Nanobody mutations against a Streptomyces SDR family oxidoreductase

Target, an SDR family NAD(P)-dependent oxidoreductase from Streptomyces (possibly one domain of it): MTSALGGRPLEGLSAIVTGAGRGLGRVEALELARLGAAVVVNDYGRPGRDGSGEVSTGPAEEVAAEIRAAGGRAVAHIGDVSDHEQARELVALAVARFGKLDILVNNAGILRDRMVFSMSEDEWDSVVRVHLKGHFNTIRFASAHWRARAKSGEGGGEPDRVEVSLEMNPNDRVPLVPGKGKKQSS

Starting nanobody (VHH), 121 residues: EVQLVESGGGLVQPGGSLRLSCAASGSTLDDILKAWYRQAPGKGRELVAGIFLTGSTDYADSVKGRFTISRDNAKNTLYLQMNSLRPEDTAVYYCAFIGQYPETIGLKVYWGQGTLVTVSS

Predicted structure:
Amino acid sequence: MTSALGGRPLEGLSAIVTGAGRGLGRVEALELARLGAAVVVNDYGRPGRDGSGEVSTGPAEEVAAEIRAAGGRAVAHIGDVSDHEQARELVALAVARFGKLDILVNNAGILRDRMVFSMSEDEWDSVVRVHLKGHFNTIRFASAHWRARAKSGEGGGEPDRVEVSLEMNPNDRVPLVPGKGKKQSS
Amino acid sequence: EVQLVESGGGLVQPGGSLRLSCAASGSTLDDILKAWYRQAPGKGRELVAGIFLTGSTDYADSVKGRFTISRDNAKNTLYLQMNSLRPEDTAVYYCAFIGQYPETIGLKVYWGQGTLVTVSS
């Protein structure tokens, strides 16, 4: 991929990347933006455990700011996609900021580096909840948006939409980051 | 159908302040995001500020620190406090309520008629 003048094939498109404040999600968000897409960078952030106990806007906003500094378009969304209403808000934000949603990258909940035998049941249940329910929520609201848009004739129909899902990541039994009492968006 | 009526626009000097209001009436809508947009002459319509049902807010970089979005859910009214106004803030400002019906329908945006804000000496 190149930043040459002809190398922005996603110009005019908009994307959501879930779990994009770090790791693979961050790389995906940066690459989509480099290719010309406007990007909603979603990450649920750290729970309010800084000096004041408030939720930091850190990881999602850091990536969004990085995209903007490189000349791209991005906005951060702090939210847990396994929460039905927050996933709905995520899709709404993409439409409000960029007029539409074309690309969905379901990255949140991906695990890479955790030994399965060391996981508690609660840790495993959390991974399953984020990975499966979060993907369902974002796909549901994105698909509803795409269906409604196609019915209105807006955007020339369905050929421009792209859905990327990591439904069965081979490493979903190995949490990307969260150890005991620690969460890491992926 | 939801009807949105903006008020509070007008002529103001640079550095001044205005408060825009948007009164909503009509049928119930499951609003996800209530927002102010603006359209300057010869430009496209852009988001200025939004407030989610949860209370989280989103601001265009050009207005951060100067504009504050707020709402009164009991009165179904959306506000935009605009401070330290600049000539480049001159635009028609539109209120928008954005909602998504359950699984069978995508996002729906209701627009107001707009209120003109002019910032000039």
């Amino acid at each position: 991929m190149t930043s040459a003048l002809g190398g922005r094939p996603l110009e005019g498109l908009s994307a959501i990347v879930t779990g994009a404040g770090r790791g693979l999600g961050r790389v995906e968000a940066l690459e989509l933006a480099r290719l010309g897409a406007a990007v909603v960078v979603n990450d649920y952030g750290r729970p309010g455990r800084d000096g004041s106990g408030e939720v930091s806007t850190g990881p999602a906003e850091e990536v969004a700011a990085e995209i903007r500094a490189a000349g791209g378009r991005a906005v951060a969304h702090i939210g847990d996609v396994s929460d039905h209403e927050q996933a709905r808000e995520l899709v709404a934000l993409a439409v409000a900021r960029f007029g539409k949603l074309d690309i969905l990258v379901n990255n949140a909940g991906i695990l890479r580096d955790r030994m399965v035998f060391s996981m508690s049941e609660d840790e495993w249940d959390s991974v399953v909840r984020v990975h499966l329910k979060g993907h369902f929520n974002t796909i549901r609201f994105a698909s509803a948006h795409w269906r409604a848009r196609a019915k209105s004739g807006e955007g020339g129909g369905e050929p421009d939409r792209v859905e990327v899902s990591l439904e069965m990541n081979p490493n979903d039994r190995v949490p990307l980051v969260p150890g005991k009492g620690k969460k890491q968006s992926s | 159908e939801v009807q949105l009526v903006e008020s509070g626009g007008g002529l103001v000097q640079p550095g001044g302040s205005l408060r825009l209001s948007c009164a909503a009436s009509g049928s119930t809508l499951d609003d996800i995001l209530k927002a102010w947009y603006r359209q300057a002459p010869g430009k496209g319509r852009e988001l200025v500020a939004g407030i989610f049902l949860t209370g989280s807010t989103d601001y265009a970089d050009s207005v951060k620190g100067r504009f504050t979005i707020s709402r009164d859910n009991a009165k179904n009214t959306l506000y935009l406090q605009m401070n330290s106004l600049r000539p480049e803030d001159t635009a028609v400002y539109y209120c928008a309520f954005i909602g998504q019906y359950p699984e069978t329908i995508g996002l729906k945006v209701y627009w107001g008629q707009g209120t003109l804000v002019t910032v000039s000496s």

The site was a mainly helical surface centred on target residues R88 to R97, where charged side chains flank the nonpolar V91, A92, L93, V95 and A96. In the starting model, the nanobody's I32 (CDR1) lay against target R88, E89 and A92. In CDR2, F52 covered target E89 and L93, T54 touched E89, and R97 was held by a salt bridge from D58 and a hydrogen bond from the Y59 backbone. Framework L47 also rested on R97, while Y37 hydrogen-bonded to the backbone of target A96. In CDR3, I98 met target A96, and L107 covered V91, A92 and V95.

All structures and effects described here came from computation, and none was measured in an experiment. Each mutant was built from and compared with the parent sequence, meaning the best design up to that point. Mutations are always in the nanobody, and residues are numbered sequentially along each chain, without an antibody numbering scheme.

1. G106F, in CDR3, was predicted to be damaging. The glycine had only grazed target A144, H145 and A148, and with phenylalanine in its place the complex could not be modelled reliably. The ring may have been too large for the space, or the loop may have needed glycine's backbone freedom.

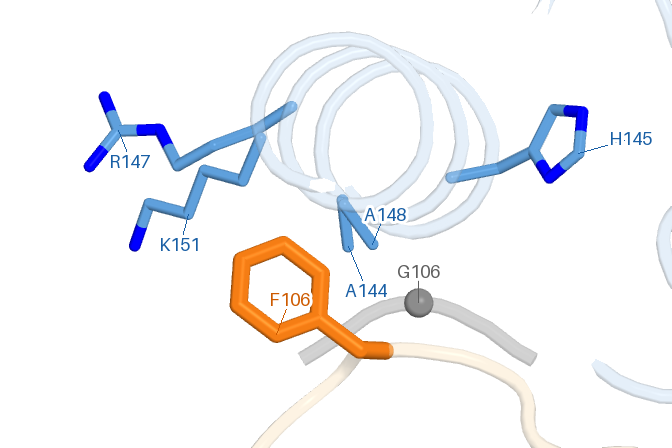
G106F is overlaid on the parent's pose near target A144, H145 and A148, with the old side chain gray, the new one orange and target residues blue. Throughout, dashed lines are the polar contacts of just the one model drawn; a bond that most other predictions lack is treated as absent in the text.

2. I105L, in CDR3, was predicted to stabilize the complex greatly, and this mutant became the parent sequence. Isoleucine had made only glancing contact with target A144, whereas leucine settled against R140 and F141. Leucine branches farther from the backbone, which probably let it reach the aromatic ring and the nonpolar part of the arginine. Elsewhere, nanobody L47 gained contact with target A96, D58 with target L93, and Q100 formed a hydrogen bond to target R88.

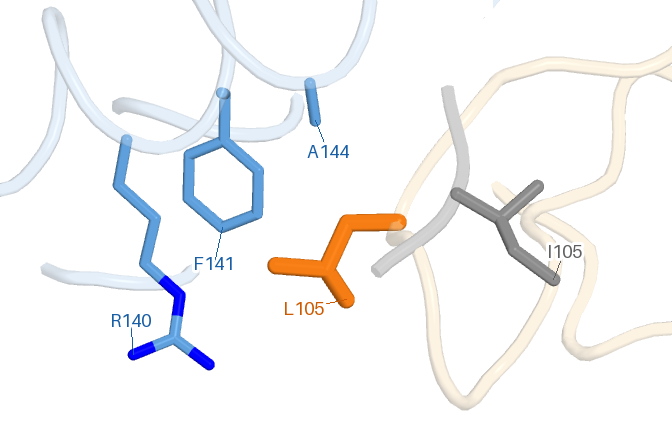
I105L is shown with target R140, F141 and A144.

3. Combining D31P in CDR1 with G106A and L107G in CDR3 was expected to hurt. A106 gained packing against target A144 and H145, but G107 gave up the leucine's hold on A92 and V95, and P31 had no lasting contact. The nanobody shifted, and its L105 left target R140 and F141. The loss of nonpolar packing was a plausible cause, although the individual mutations could not be separated.

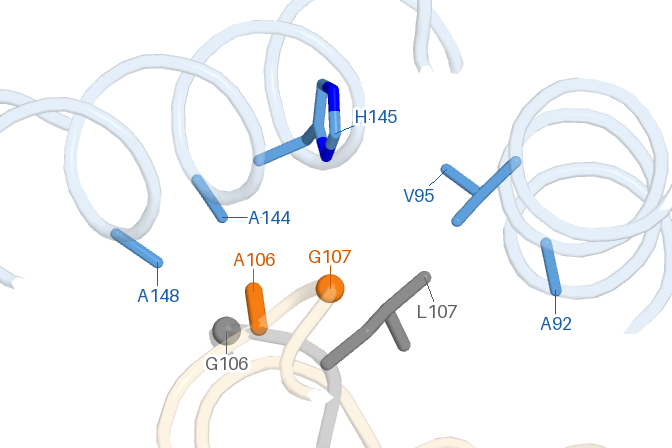
G106A and L107G are shown with target A92, V95, A144, H145 and A148.

4. The mutant with D31L in CDR1 and Y59W in CDR2 was superior by the score and replaced the parent sequence. D31 had been at the fringe of target R88, and L31 had no persistent partner. W59 kept the hydrogen bond to target R97, which came from the backbone and so did not require tyrosine. Nanobody T54 gained packing on target E89, but the contacts did not clearly explain the improvement or assign it to either mutation.

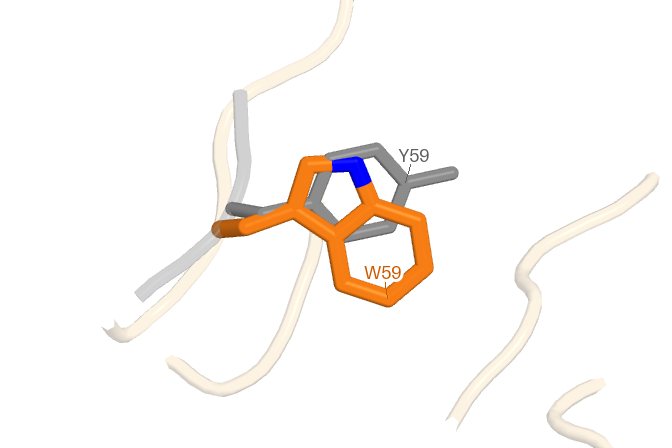
Y59W is shown with no target residue close enough to be drawn.

5. Together, L33Y in CDR1 and F52Y and D58E in CDR2 were predicted to be severely damaging. No dependable binding pose emerged. In the parent, L33 had skimmed target A96, F52 had covered E89 and L93, and D58 had lain against L93 and R97, forming a salt bridge with the arginine. All the replacements were larger, so crowding was possible, but no single one could be blamed.

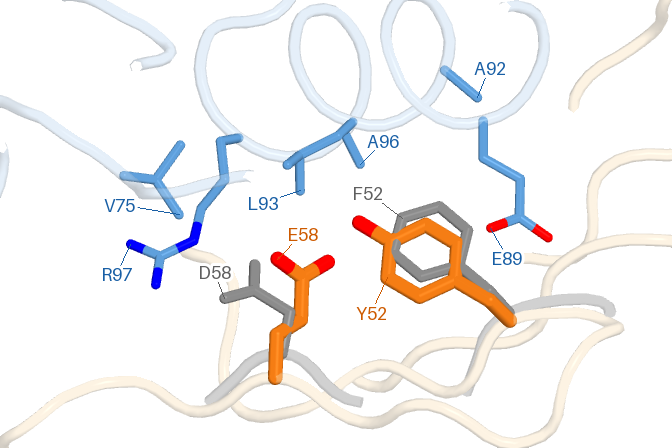
F52Y and D58E are overlaid on the parent's pose beside target E89, L93 and R97.

6. T54S, in CDR2, was predicted to be tolerated, and the parent sequence was retained. Threonine had packed against target E89 and hydrogen-bonded to it through both backbone and side chain, while serine only brushed it. The salt bridge from nanobody D30 to target R88 also disappeared. These losses made little difference, suggesting that the contacts were not essential.

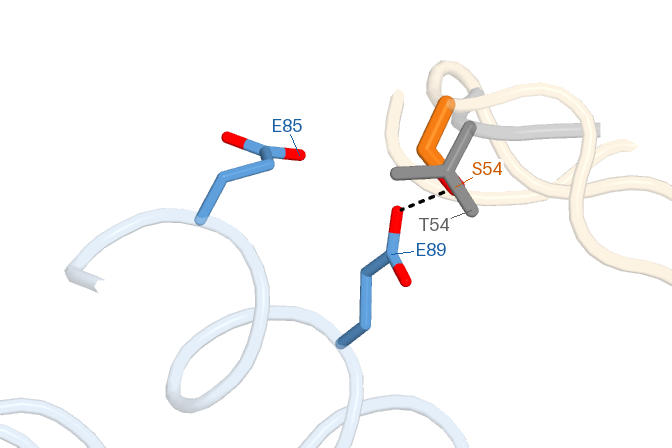
T54S is shown with target E85 and E89.

7. L53K and T54S in CDR2, with V109T in CDR3, were predicted to be advantageous, and all three entered the parent sequence. This time S54 kept the backbone and side-chain hydrogen bonds to target E89. L53 had lightly touched target E85, R88 and E89, and K53 put a positive charge near R88, normally an unfavorable arrangement, though the nearby glutamates may have offset it. Position 109 stayed clear of the target. Since T54S alone had been neutral, the gain probably involved the other mutations or the combination, but the contacts left it unexplained.

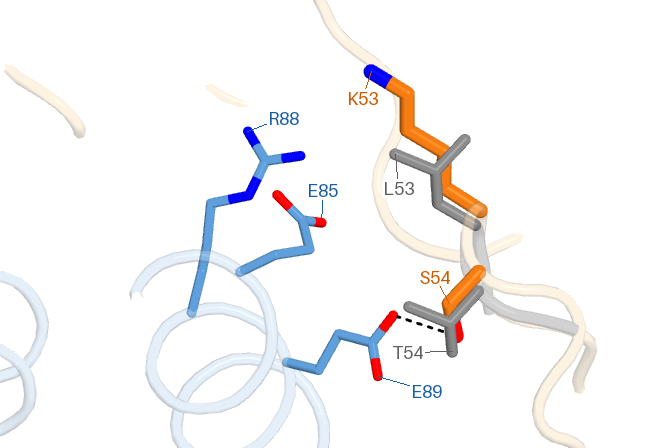
L53K and T54S are shown with target E85, R88 and E89.

8. S56K, in CDR2, left the predicted stability about the same and was not kept. Serine had scarcely reached target E89, whereas lysine formed a salt bridge with it and a hydrogen bond to the backbone of target I78. Meanwhile, nanobody I32 lost its contact with E89. Polar contacts at an exposed edge compete with water, which may be why the new ones brought no net benefit.

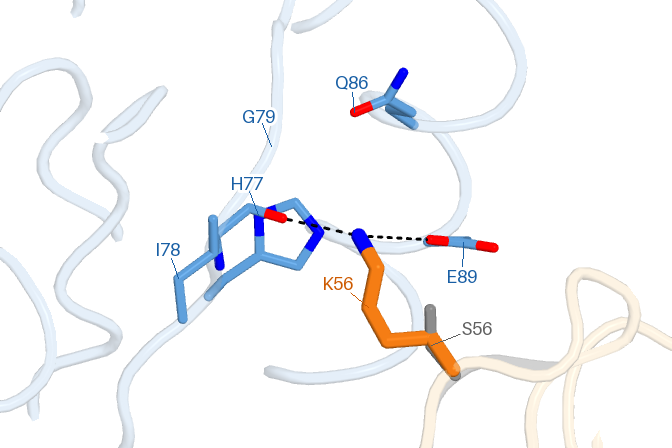
S56K is shown with target H77, I78, Q86 and E89.

9. I32L, in CDR1, was expected neither to help nor to hurt, so the parent stood. Leucine kept the isoleucine's packing on target R88 and A92 but not on E89. Nanobody L105 recovered contact with target F141, which had lapsed in the current parent. Either branched nonpolar side chain apparently suited this position.

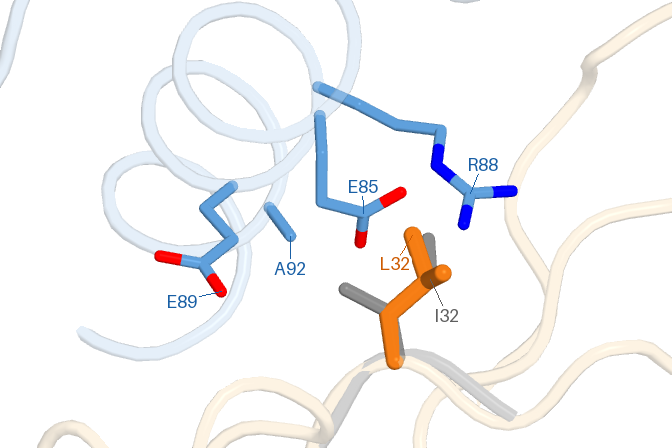
I32L is shown with target R88, E89 and A92.

10. For L107M, in CDR3, the prediction was neutral, and the mutation was not carried forward. Leucine had covered target A92 and V95, and methionine covered V91 and A92. A flexible hydrophobic side chain of similar size seemed able to use the same patch about equally well.

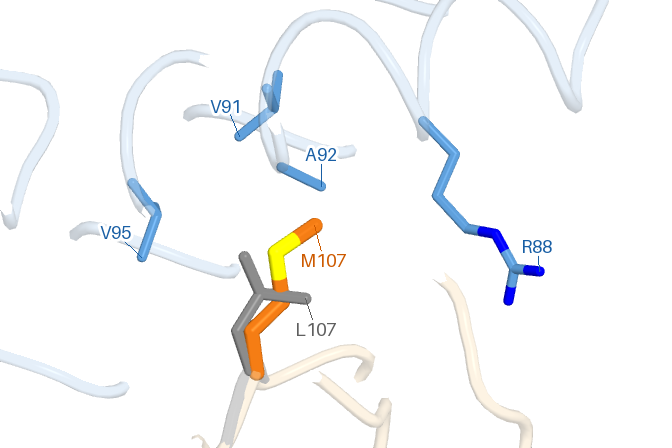
L107M is shown with target V91, A92 and V95.

11. L33V in CDR1, combined with T104F and L107M in CDR3, was inferior by the score. V33 brushed target A92 instead of A96. F104 lay against target K151, where threonine had only skimmed A144 and R147, and M107 touched target R88, V91 and A92. Despite the added packing, nanobody L47 lost target A96. Because L107M alone had been tolerated, the cost probably came from L33V, T104F or an interaction among the mutations.

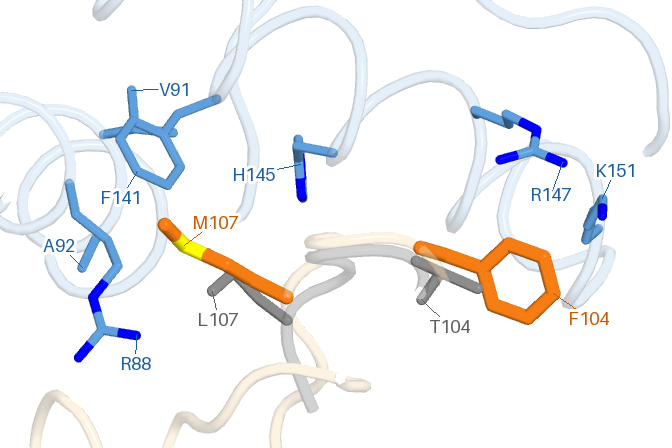
T104F and L107M are shown with target R88, V91, A92, R147 and K151.

12. The combination of F52V and S54K in CDR2 with I98M in CDR3 was predicted to destabilize the complex. V52 still met target E89 but no longer reached L93, and K54 lost the serine's hydrogen bonds to E89 without forming a salt bridge. M98 spread beyond target A96 to A92 and V95, while nanobody L33 gained contact with A96 and L47 lost it. The CDR2 losses may have outweighed the extra packing, though none of these mutations was tested alone.

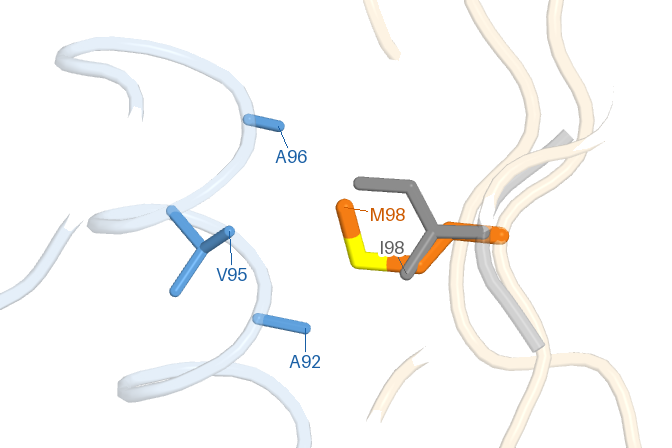
I98M is shown with target A92, V95 and A96.

13. I32V with L33D, both in CDR1, was expected to hurt badly. The mutant could not be placed on the target with confidence. I32V shortened a side chain that had rested on target R88, E89 and A92, and L33D introduced a charge where leucine had bordered the nonpolar A96. Burying an unpaired carboxylate is costly and may have contributed, but either mutation could have been responsible.

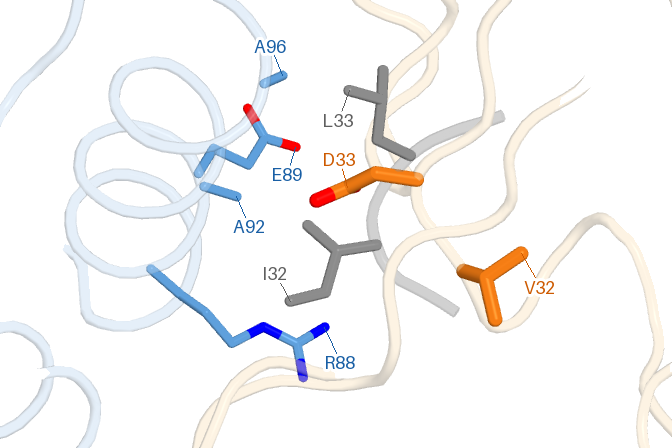
I32V and L33D are overlaid on the parent's pose near target R88, E89, A92 and A96.

14. S56Y in CDR2 and L107R in CDR3 were together predicted to destabilize the complex strongly. Unlike the small serine, Y56 packed against target H77 and E89 and hydrogen-bonded to the backbone of A76 and I78. R107, however, abandoned target A92 and V95 and found no stable partner. The pose moved, separating nanobody I32 from target E89 and I98 from target A96. A charge facing the hydrophobic patch was a likely problem, although Y56 could also have pulled the nanobody out of position.

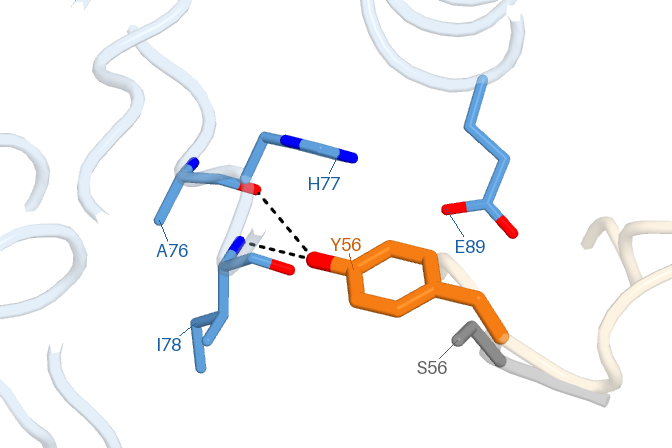
S56Y is shown with target A76, H77, I78 and E89.

15. I98P, in CDR3, was predicted to be damaging. Isoleucine had rested on target A96, and proline made no sustained contact. The nanobody shifted so that its P102 met target F141 and its L107 met A148, but it lost the D30 salt bridge and Q100 packing at target R88, along with L105 packing at R140. Proline probably both removed a useful contact and distorted the base of the loop.

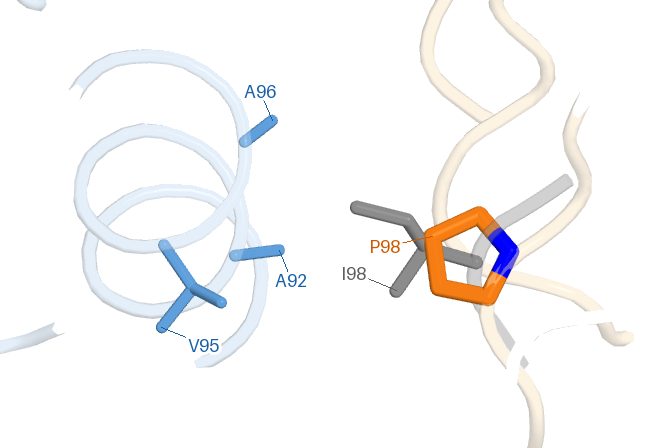
I98P is shown with target A92, V95 and A96.

16. With D30W, in CDR1, the mutant was about level with the parent by the score and was not adopted. Tryptophan replaced the salt bridge to target R88 with packing against the same residue. Nanobody K53 was no longer close to R88 and L105 gained target F141, while I32 lost target E89 and L107 lost A92. The arginine apparently accepted either an acidic or an aromatic partner here.

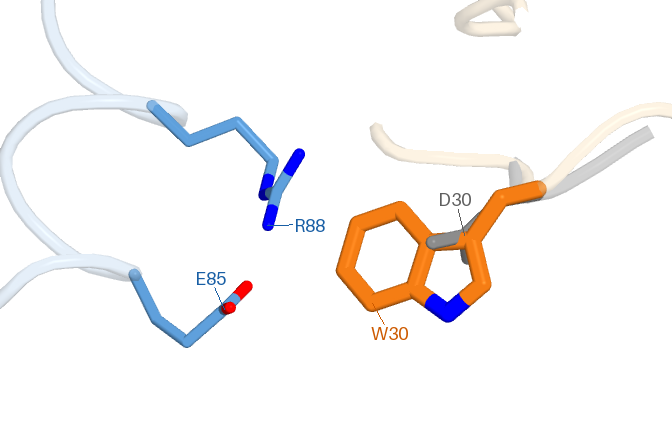
D30W is shown with target E85 and R88.

17. Pairing I32Y in CDR1 with D58Y in CDR2 was far inferior by the score. Y32 kept target R88 and A92 but lost E89. Y58 packed on target V75 and L93, yet offered R97 only a hydrogen bond in place of the salt bridge, and the W59 backbone bond to R97 was lost too. Nanobody D61 also came near the like-charged target E61. A weaker hold on R97 was a reasonable explanation, but the bulk of Y32 could not be excluded.

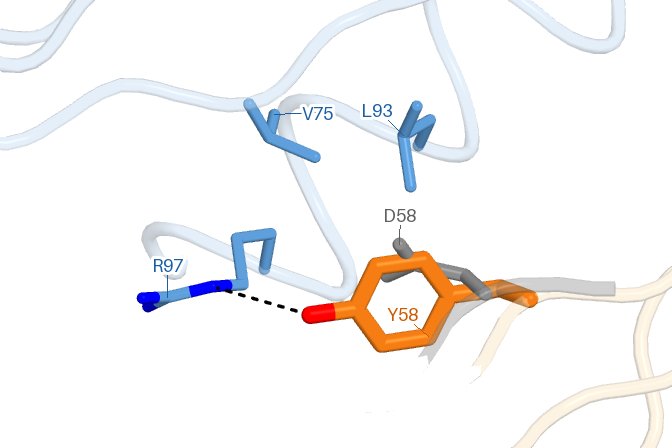
D58Y is shown with target V75, L93 and R97.

The best design overall was mutant 7, which carried D31L, L53K, T54S, Y59W, I105L and V109T. It was far superior to the start by the score, and its interface was modelled with confidence.

Final sequence: EVQLVESGGGLVQPGGSLRLSCAASGSTLDLILKAWYRQAPGKGRELVAGIFKSGSTDWADSVKGRFTISRDNAKNTLYLQMNSLRPEDTAVYYCAFIGQYPETLGLKTYWGQGTLVTVSS

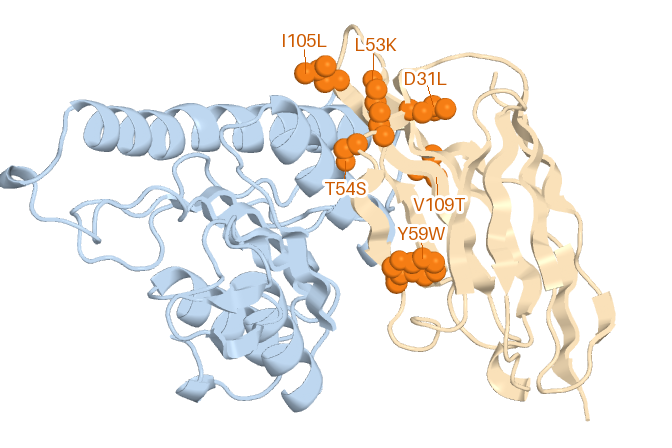
The whole final complex is shown with the target pale blue, the nanobody pale orange and the side chains that differ from the start as orange spheres.

The predictions favored a binder that covered the nonpolar face of the target helix and paired with the charges around it. On the nanobody, that meant medium-sized hydrophobic side chains at 32 (isoleucine or leucine, on target R88 and A92), 98 (isoleucine, on A96) and 107 (leucine or methionine, around A92), together with F52 on target L93. Leucine at 105, reaching target R140 and sometimes F141, gave the only large gain traceable to a single mutation.

The favored polar arrangement held target R97 with D58 and the backbone of residue 59, and target E89 with serine or threonine at 54. Nanobody D30 and Q100 engaged target R88, Y37 bonded to the backbone of target A96, and D61 paired with target R68. Position 30 also accepted tryptophan, and lysine at 56 added contacts without predicted benefit.

The predictions argued most directly against phenylalanine at 106 and proline at 98. With less certainty, because the mutations came in groups, they also disfavored glycine or arginine at 107 and the replacements tried at L33, F52 and D58. New contacts at the rim did not make up for disturbed packing along the central helix.